Student: How does a binder cover exposed methionine, leucine and aromatic side chains when charged groups sit right beside them? That is the problem at this largely helical site on a bacterial Fe-S metabolism associated domain-containing protein.

The target sequence is: MSKIEKWRDEFSFLEGNDRLMYIIDLAKNKTSLPVELRTEDRLVKGCMSQIWIDVGLVEDIVRVYYDSDAMITKGITSVICDCFSDISLSEALAITRDDLNQLGIKELLTAQRRNGLSSLIGNIQTRLQRL

The starting minibinder, 87 residues long, is: GMRAYVMIEPGNRLSILVKSDSVEKLKAFKEDLFSMFRELGAKILKSKRRGKLLRAVVRSEDPERVLKKIAVVGARHDVDVFPVEPQ

A model of the two together, with the target as the first chain:
């Protein structure tokens, strides 16, 4: 099962405020970027919330590192980053915005946050292309 | 571990989400939690569990009291209980 299929299945059980609370729970369990690495070059431009991203390879396996200053934003970021993580570079490069739209996360967001989601995805894809 | 998120919503409703690392622990917590709801006269409007995740909606004329009692039952089950503000 792909990471995207995994998350689709998890979110299919949840509705309304349940999804919000689940996303907040995800943020409590995860950040992979040390606070000292919240640098300007890792900051995602075009987001109203602060999101930091870095991407690397360990033996051809993609690792995505992230943090955020807001719990809901951090939770969303963790899901998006997980979709690109622990897979080969070629697999990660093949992920499209349409693939990620299957998660149904866009529907949970205000218009302002939807723009930030687009910027996050683009930032990860750009970093992957530079590997 | 086990975490419970509780939101007080309009209409004297509480939305509850519980995430556990153990189905058995979750079932035990659910049983005591729902017994407490019935003792308080709170009405369980929705309840679904899938694996390690429980969602419920409860109606009560005193949602703040129900929230406090959720924390009490949670303490007996080693559950971290987090009140969540509506967004």
């Amino acid at each position: 099962m792909s990471k995207i299929e995994k998350w689709r299945d998890e979110f299919s059980f949840l509705e309304g405020n349940d999804r919000l609370m689940y996303i907040i729970d995800l943020a409590k369990n995860k950040t992979s970027l040390p606070v000292e690495l919240r640098t300007e070059d890792r900051l995602v431009k075009g987001c109203m919330s602060q999101i930091w991203i870095d991407v690397g390879l360990v033996e051809d396996i993609v690792r995505v590192y992230y943090d955020s200053d807001a719990m809901i934003t951090k939770g969303i970021t963790s899901v998006i980053c997980d979709c690109f993580s622990d897979i080969s570079l070629s697999e990660a490069l093949a992920i499209t915005r349409d693939d990620l739209n299957q998660l149904g996360i866009k529907e949970l967001l205000t218009a302002q946050r939807r723009n930030g989601l687009s910027s996050l995805i683009g930032n990860i894809q750009t970093r992957l292309q530079r590997l | 571990g086990m975490r419970a998120y509780v939101m007080i919503e309009p209409g004297n409703r509480l939305s509850i989400l519980v995430k556990s690392d153990s189905v058995e622990k979750l079932k035990a917590f659910k049983e005591d939690l729902f017994s407490m709801f019935r003792e308080l006269g709170a009405k369980i409007l929705k309840s679904k569990r899938r694996g390690k995740l429980l969602r419920a909606v409860v109606r009560s004329e005193d949602p703040e009291r129900v929230l406090k009692k959720i924390a009490v039952v949670g303490a007996r089950h080693d559950v971290d209980v987090f009140p969540v503000e509506p967004q």

Tutor: It lays a sheet across the site. The binder's Tyr5, Met7 and Leu17 surround target Met21, while its basic side chains pair with target Glu15, Asp18 and Asp25. Every complex here is a model, and every binding outcome is predicted rather than measured.

Student: What does the binder substitution V57A do?

Tutor: Val57, on strand 4, has no lasting contact with the target. Predicted affinity rises, and this candidate becomes the current lead. Ala57 makes no steady contact either, though binder Lys46 switches from target Glu15 to Asp18. The contacts offer no clear explanation.

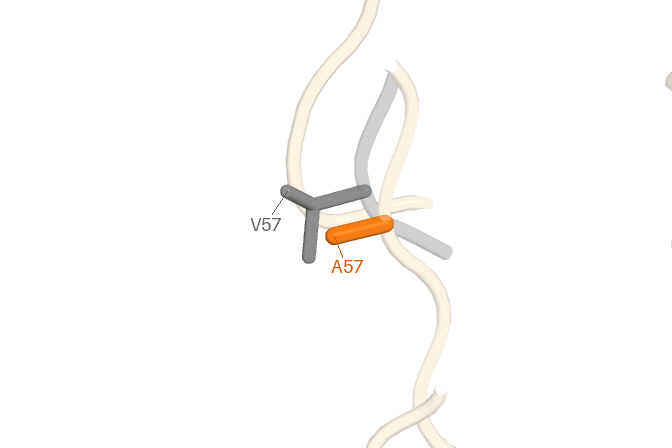
V57A, with no target residue near enough to draw; close-ups show old side chains in gray, new ones in orange and target residues in blue. The close-ups each come from a single predicted structure, whose polar contacts are dashed; the text counts only contacts that most of the models share.

Student: On strand 1, Arg3 forms a salt bridge with target Asp25. What about R3D?

Tutor: The modelled interaction gets weaker, so arginine stays. Asp3 pairs with target Lys28 but puts a negative charge beside Asp25. Repulsion and the lost bridge probably outweigh the new pairing.

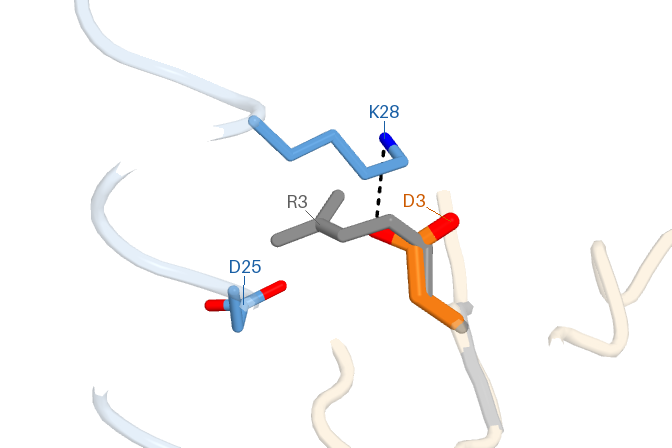
R3D beside target Asp25 and Lys28.

Student: How does R55A/Q87N fare?

Tutor: Arg55, on strand 4, bridges to target Glu15 and Asp18 and contacts Phe13 and Leu14; terminal Gln87 rests against target Leu20. The pair is predicted to improve binding and is carried forward. Ala55 only grazes the target, but Asn87 hydrogen-bonds to target Arg113. The binder's Lys46 picks up target Glu15, and its Lys48 bonds to the backbone of target Phe13. Neighbors may therefore compensate for the arginine, though neither substitution can be credited alone.

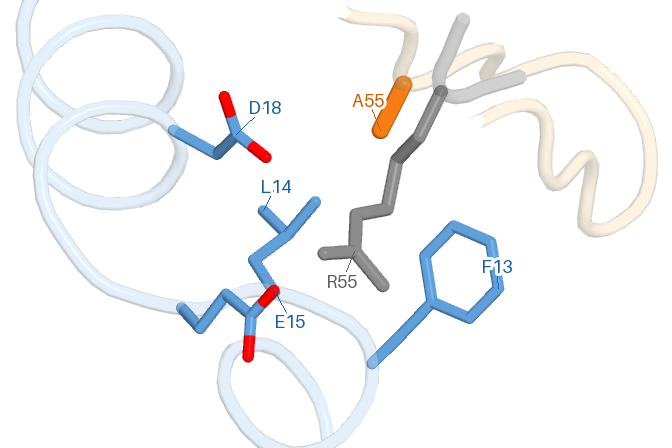
R55A with target Phe13, Leu14, Glu15 and Asp18.

Student: And S15V/L17I/L53V?

Tutor: On strand 2, Ser15 brushes target Asp18 and Met21, and Leu17 lies against target Met21 and Tyr22. Leu53, on strand 4, covers target Phe13, Leu14 and Tyr22. Predicted affinity falls sharply, and the candidate is dropped. No reliable pose emerges; perhaps three side chains branching so near the backbone fit this surface poorly.

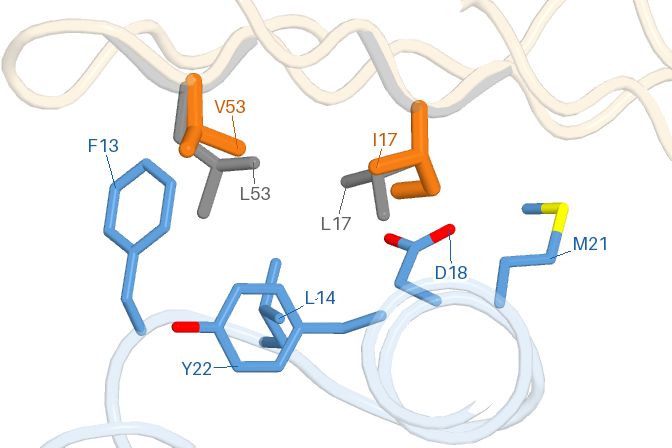
L17I and L53V overlaid on the earlier pose, with target Phe13, Leu14, Asp18, Met21 and Tyr22.

Student: Met7, on strand 1, touches target Asn17 and Met21. What happens with M7Q?

Tutor: It is computed to be strongly unfavorable, so methionine remains. The binder's placement becomes uncertain. Glutamine is similar in length, but its polar amide is presumably a poor partner for target Met21.

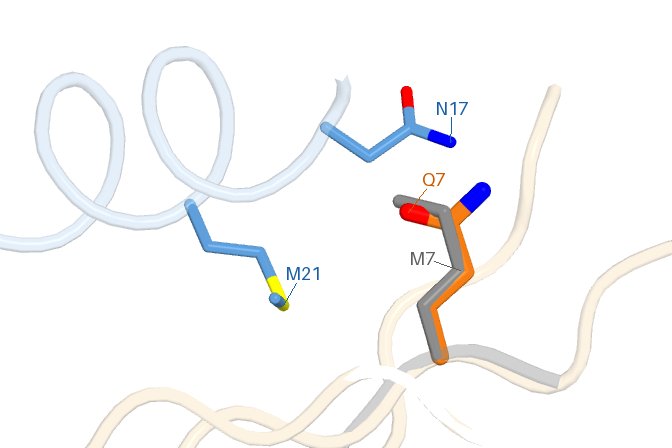
M7Q overlaid on the earlier pose, near target Asn17 and Met21.

Student: What comes of L17P/K48R?

Tutor: Leu17 contacts target Met21 and Tyr22, while Lys48, on strand 3, leans on target Phe13 and bonds to its backbone. The modelled interaction gets much weaker, with no dependable pose, and the current lead stands. Proline lacks a backbone NH and could disrupt the sheet, although the arginine may contribute too.

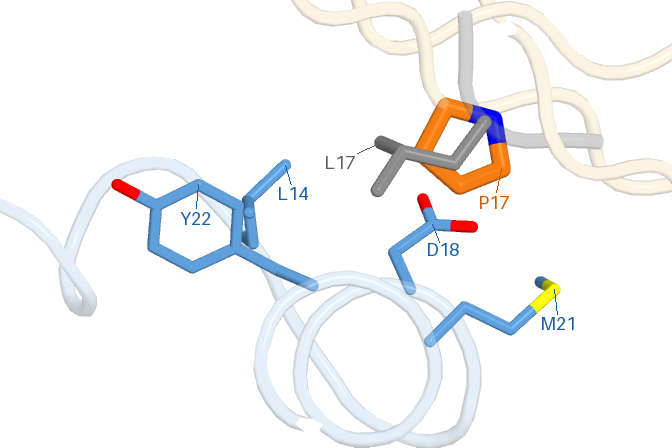
L17P with target Leu14, Asp18, Met21 and Tyr22.

Student: What about K19N/K46R/E85P?

Tutor: Lys19, on strand 2, pairs with target Asp25, and Lys46, on strand 3, with target Glu15 and Asp18. Loop residue Glu85 has no steady partner. Predicted affinity rises, and all three substitutions are kept. Asn19 hydrogen-bonds to target Asp25, Arg46 retains the Asp18 bridge, and Pro85 skims target Met71 and Ile72. Binder Leu17, Ala55 and Val84 gain packing against target Leu14, Asp18 and Met71, respectively, suggesting a closer overall fit.

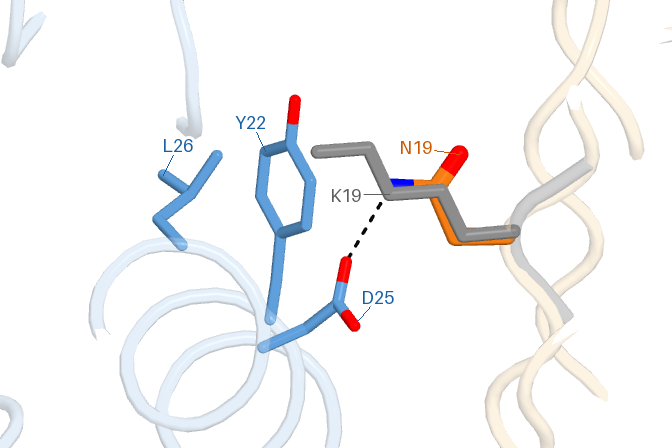
K19N near target Tyr22, Asp25 and Leu26.

Student: How does Y5F/R46Y/R50Y/L53Y compare?

Tutor: Tyr5, on strand 1, sits against target Met21 and Ile24 and hydrogen-bonds to Asp25. Arg46 pairs with target Asp18, and both Arg50 and Leu53 touch target Phe13. This set is predicted to impair binding severely and is discarded. The binder adopts another pose, where none of the four holds a contact. Lost polar bonds and crowding by the rings are both plausible causes.

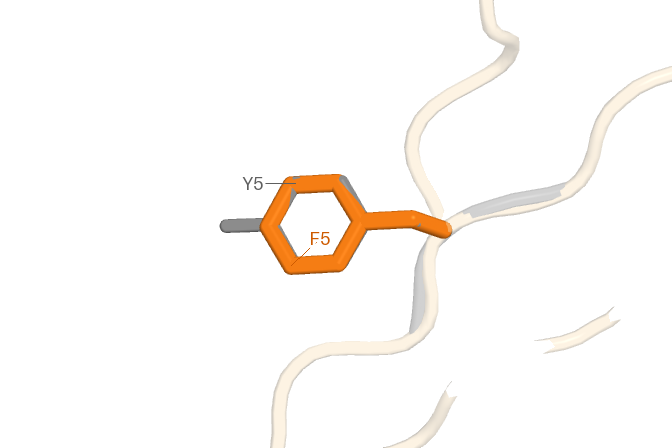
Y5F with the two binders superimposed and no target residue drawn.

Student: And V6S/S15A/I16V/F82V?

Tutor: Val6, Ser15 and Ile16 only brush target Met21, with Ser15 also near target Asp18. Phe82, on strand 5, lies against target Lys28. The combination is computed to be favorable and becomes the current lead. The first three positions still make only light contact, while Val82 meets target Met71. Binder Val84 gains target Ile24, and Asn87 bonds to target Asn17. Smaller side chains may let the sheet settle closer, but their individual effects are unknown.

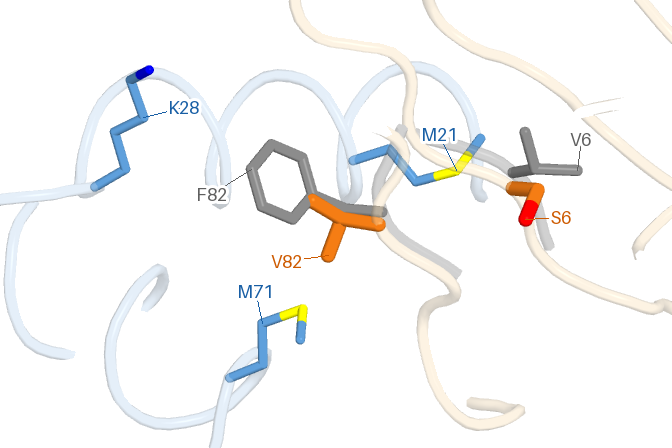
F82V and V6S with target Met21, Lys28 and Met71.

Student: What does M7Q/A15N/R50Q/L53I give?

Tutor: Met7 contacts target Asn17 and Met21, Ala15 grazes target Asp18 and Met21, and Arg50 and Leu53 share target Phe13. Predicted affinity falls steeply, so none is kept. Gln7 bonds to target Asn17 but loses the Met21 packing, and Ile53 loses target Leu14. Asn15 remains marginal, and Gln50 still reaches target Phe13. Reduced nonpolar contact is a likely cost.

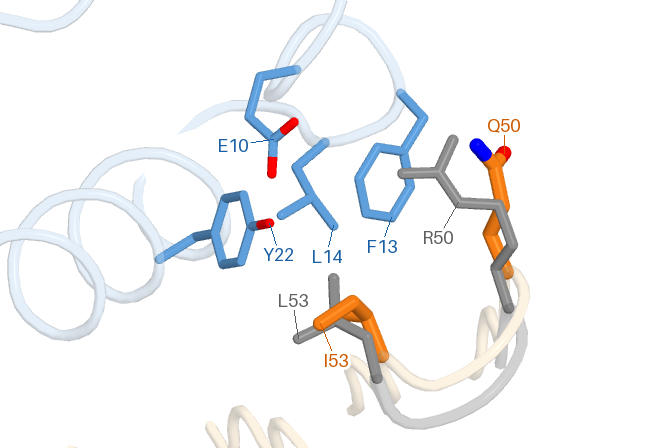
L53I and R50Q with target Glu10, Phe13, Leu14 and Tyr22.

Student: What happens with Y5M/A15N/P83Y/P86E?

Tutor: Tyr5 engages target Met21, Ile24 and Asp25. The others make glancing contacts: Ala15 with target Asp18 and Met21, Pro83 with target Met71, and Pro86 with target Ile72 and Arg113. The candidate is computed to be highly unfavorable and is set aside. Its pose is unresolved, but losing tyrosine's ring and hydroxyl, or the stiffness of two prolines, could matter.

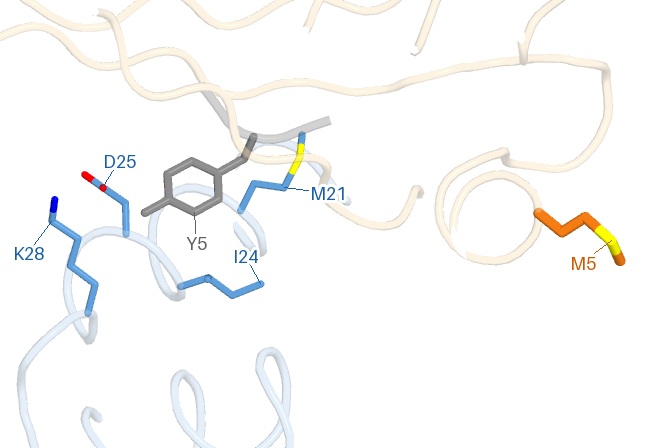
Y5M overlaid on the earlier pose, with target Met21, Ile24, Asp25 and Lys28.

Student: How about R3N/V16I/R46K/N87Q?

Tutor: Arg3 and Arg46 pair with target Asp25 and Asp18, and Val16 skims target Met21. Asn87 touches target Leu20 and bonds to Asn17, Arg113 and the Leu108 backbone. The modelled interaction gets far weaker, leaving the current lead in place. There is no trustworthy pose to inspect. Removing Arg3's charge or lengthening the terminal amide might upset those polar contacts.

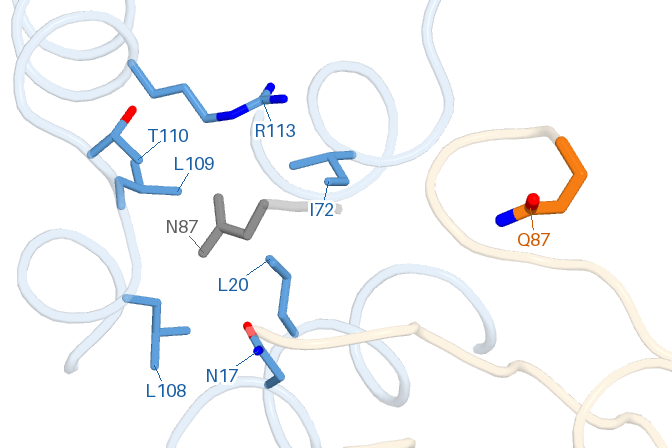
N87Q overlaid on the earlier pose, with target Asn17, Leu20, Ile72, Leu108, Leu109, Thr110 and Arg113.

Student: And S6V/M7I/L53M/A57V?

Tutor: Ser6 and Ala57 have little or no target contact. Met7 meets target Asn17 and Met21, and Leu53 covers target Phe13, Leu14 and Tyr22. A large fall in predicted affinity rules this out, and the binder cannot be placed reliably. Shape may matter even among nonpolar residues, though the candidate also reverses two adopted substitutions.

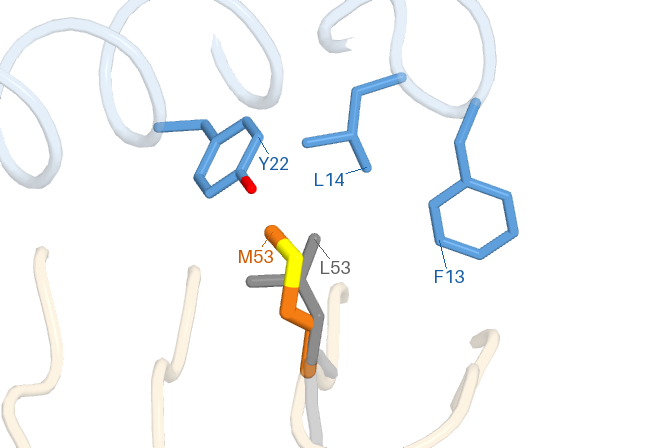
L53M overlaid on the earlier pose, with target Phe13, Leu14 and Tyr22.

Student: What is predicted for R46K/R50K/L53S/A55R?

Tutor: Arg46 and Ala55 contact target Asp18, while Arg50 and Leu53 meet the patch around target Phe13. The set is predicted to impair binding and is not adopted. The pose changes, leaving all four without steady partners. Serine probably cannot replace leucine's nonpolar surface, but its effect is not isolated.

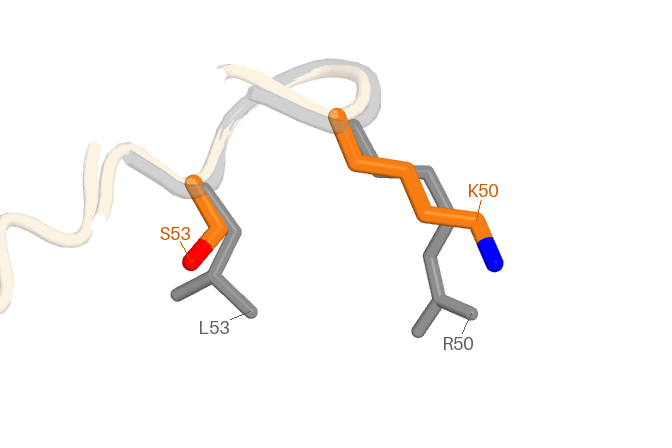
L53S and R50K with the two binders superimposed and no target residue drawn.

Student: Lys48 lies against target Phe13 and bonds to its backbone. What does K48V do?

Tutor: Predicted affinity falls a long way, so lysine stays. No pose is well supported. Valine is short and has no side-chain donor, so it probably cannot reproduce that contact.

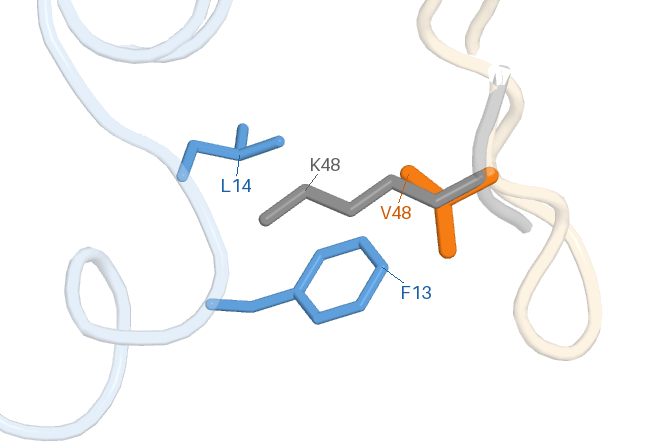
K48V overlaid on the earlier pose, beside target Phe13 and Leu14.

Student: Leu17 sits among target Leu14, Met21 and Tyr22. What about L17E?

Tutor: The modelled interaction gets much weaker, and leucine is retained. The binder shifts to a different pose, with Glu17 making no lasting contact. Burying a carboxylate in that nonpolar patch, near the target's acids, would likely be costly.

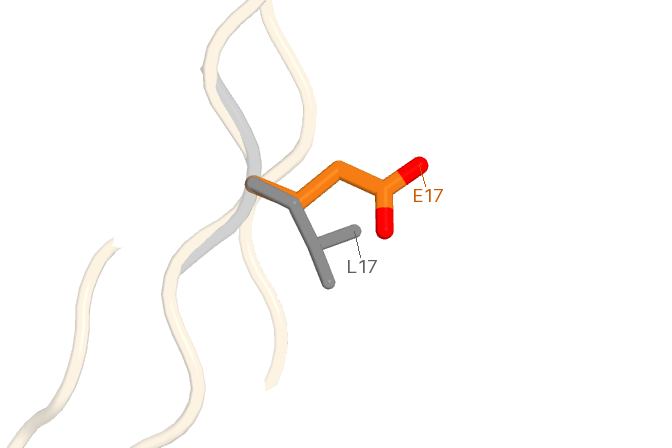
L17E with the two binders superimposed and no target residue drawn.

Student: How does A15I/R49N/P86E fare?

Tutor: All three touch lightly: Ala15 at target Asp18 and Met21, Arg49 at target Phe13, and Pro86 at target Ile72 and Arg113. The result is computed to be very unfavorable, with no convincing pose, and the current lead holds. Such faint contacts explain little, although isoleucine might be too bulky at position 15.

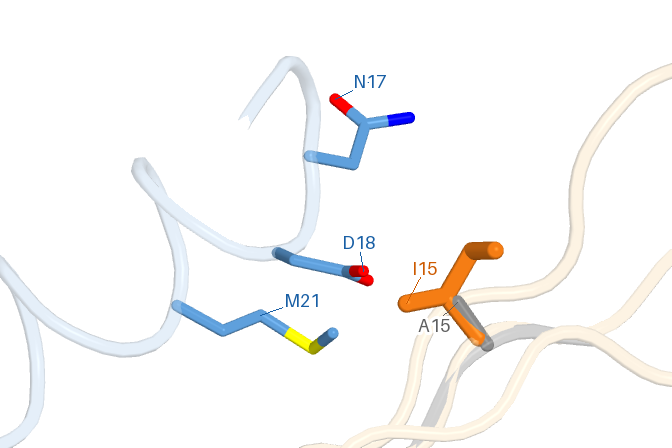
A15I overlaid on the earlier pose, with target Asn17, Asp18 and Met21.

Student: And K48M, at the lysine that contacts target Phe13?

Tutor: It is predicted to impair binding greatly and is rejected. The pose is again uncertain. Methionine has much of lysine's reach yet fares poorly like valine, suggesting that the amino group matters, through its hydrogen bond or its charge.

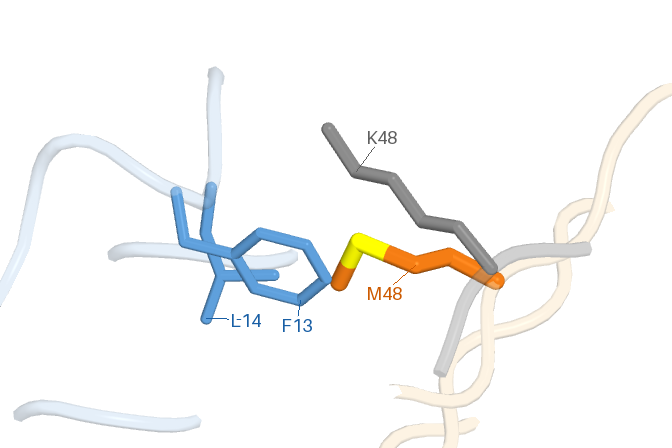
K48M overlaid on the earlier pose, beside target Phe13 and Leu14.

Student: Which design comes out best overall?

Tutor: The one carrying V6S/S15A/I16V/K19N/K46R/R55A/V57A/F82V/E85P/Q87N. Its predicted binding is far stronger than the starting design's, and its interface is modelled with confidence.

Its sequence is: GMRAYSMIEPGNRLAVLVNSDSVEKLKAFKEDLFSMFRELGAKILRSKRRGKLLAAAVRSEDPERVLKKIAVVGARHDVDVVPVPPN

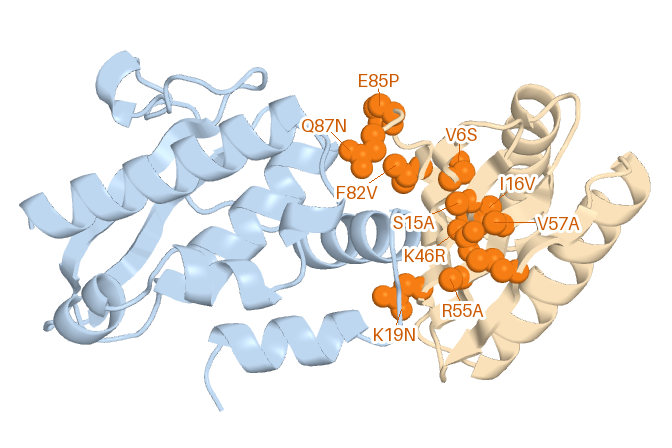
The whole final complex, with the target pale blue, the binder pale orange and side chains that differ from the start as orange spheres.

Student: So what does this target want from a binder?

Tutor: The predictions favor a nonpolar center. Binder Tyr5, Met7 and Leu17 surround target Met21, and Leu53 covers target Phe13, Leu14 and Tyr22. Compact valines at binder positions 82 and 84 extend that surface to target Met71.

Around it, they favor well-placed polar groups: Arg3, Asn19 and the Tyr5 hydroxyl for target Asp25, Arg46 for target Asp18, Lys48 for the backbone of target Phe13, and Asn87 for target Asn17, Arg113 and the Leu108 backbone. Alanine is favored at binder position 57, and appears to suit 15 and 55, though those two change only alongside other substitutions.

The clearest things to avoid in the binder are an acid at 3 or 17, a polar amide at 7, and a nonpolar replacement at 48. Grouped substitutions also argue, less directly, against bulk at 15, proline at 17, and replacing Tyr5 or Leu53.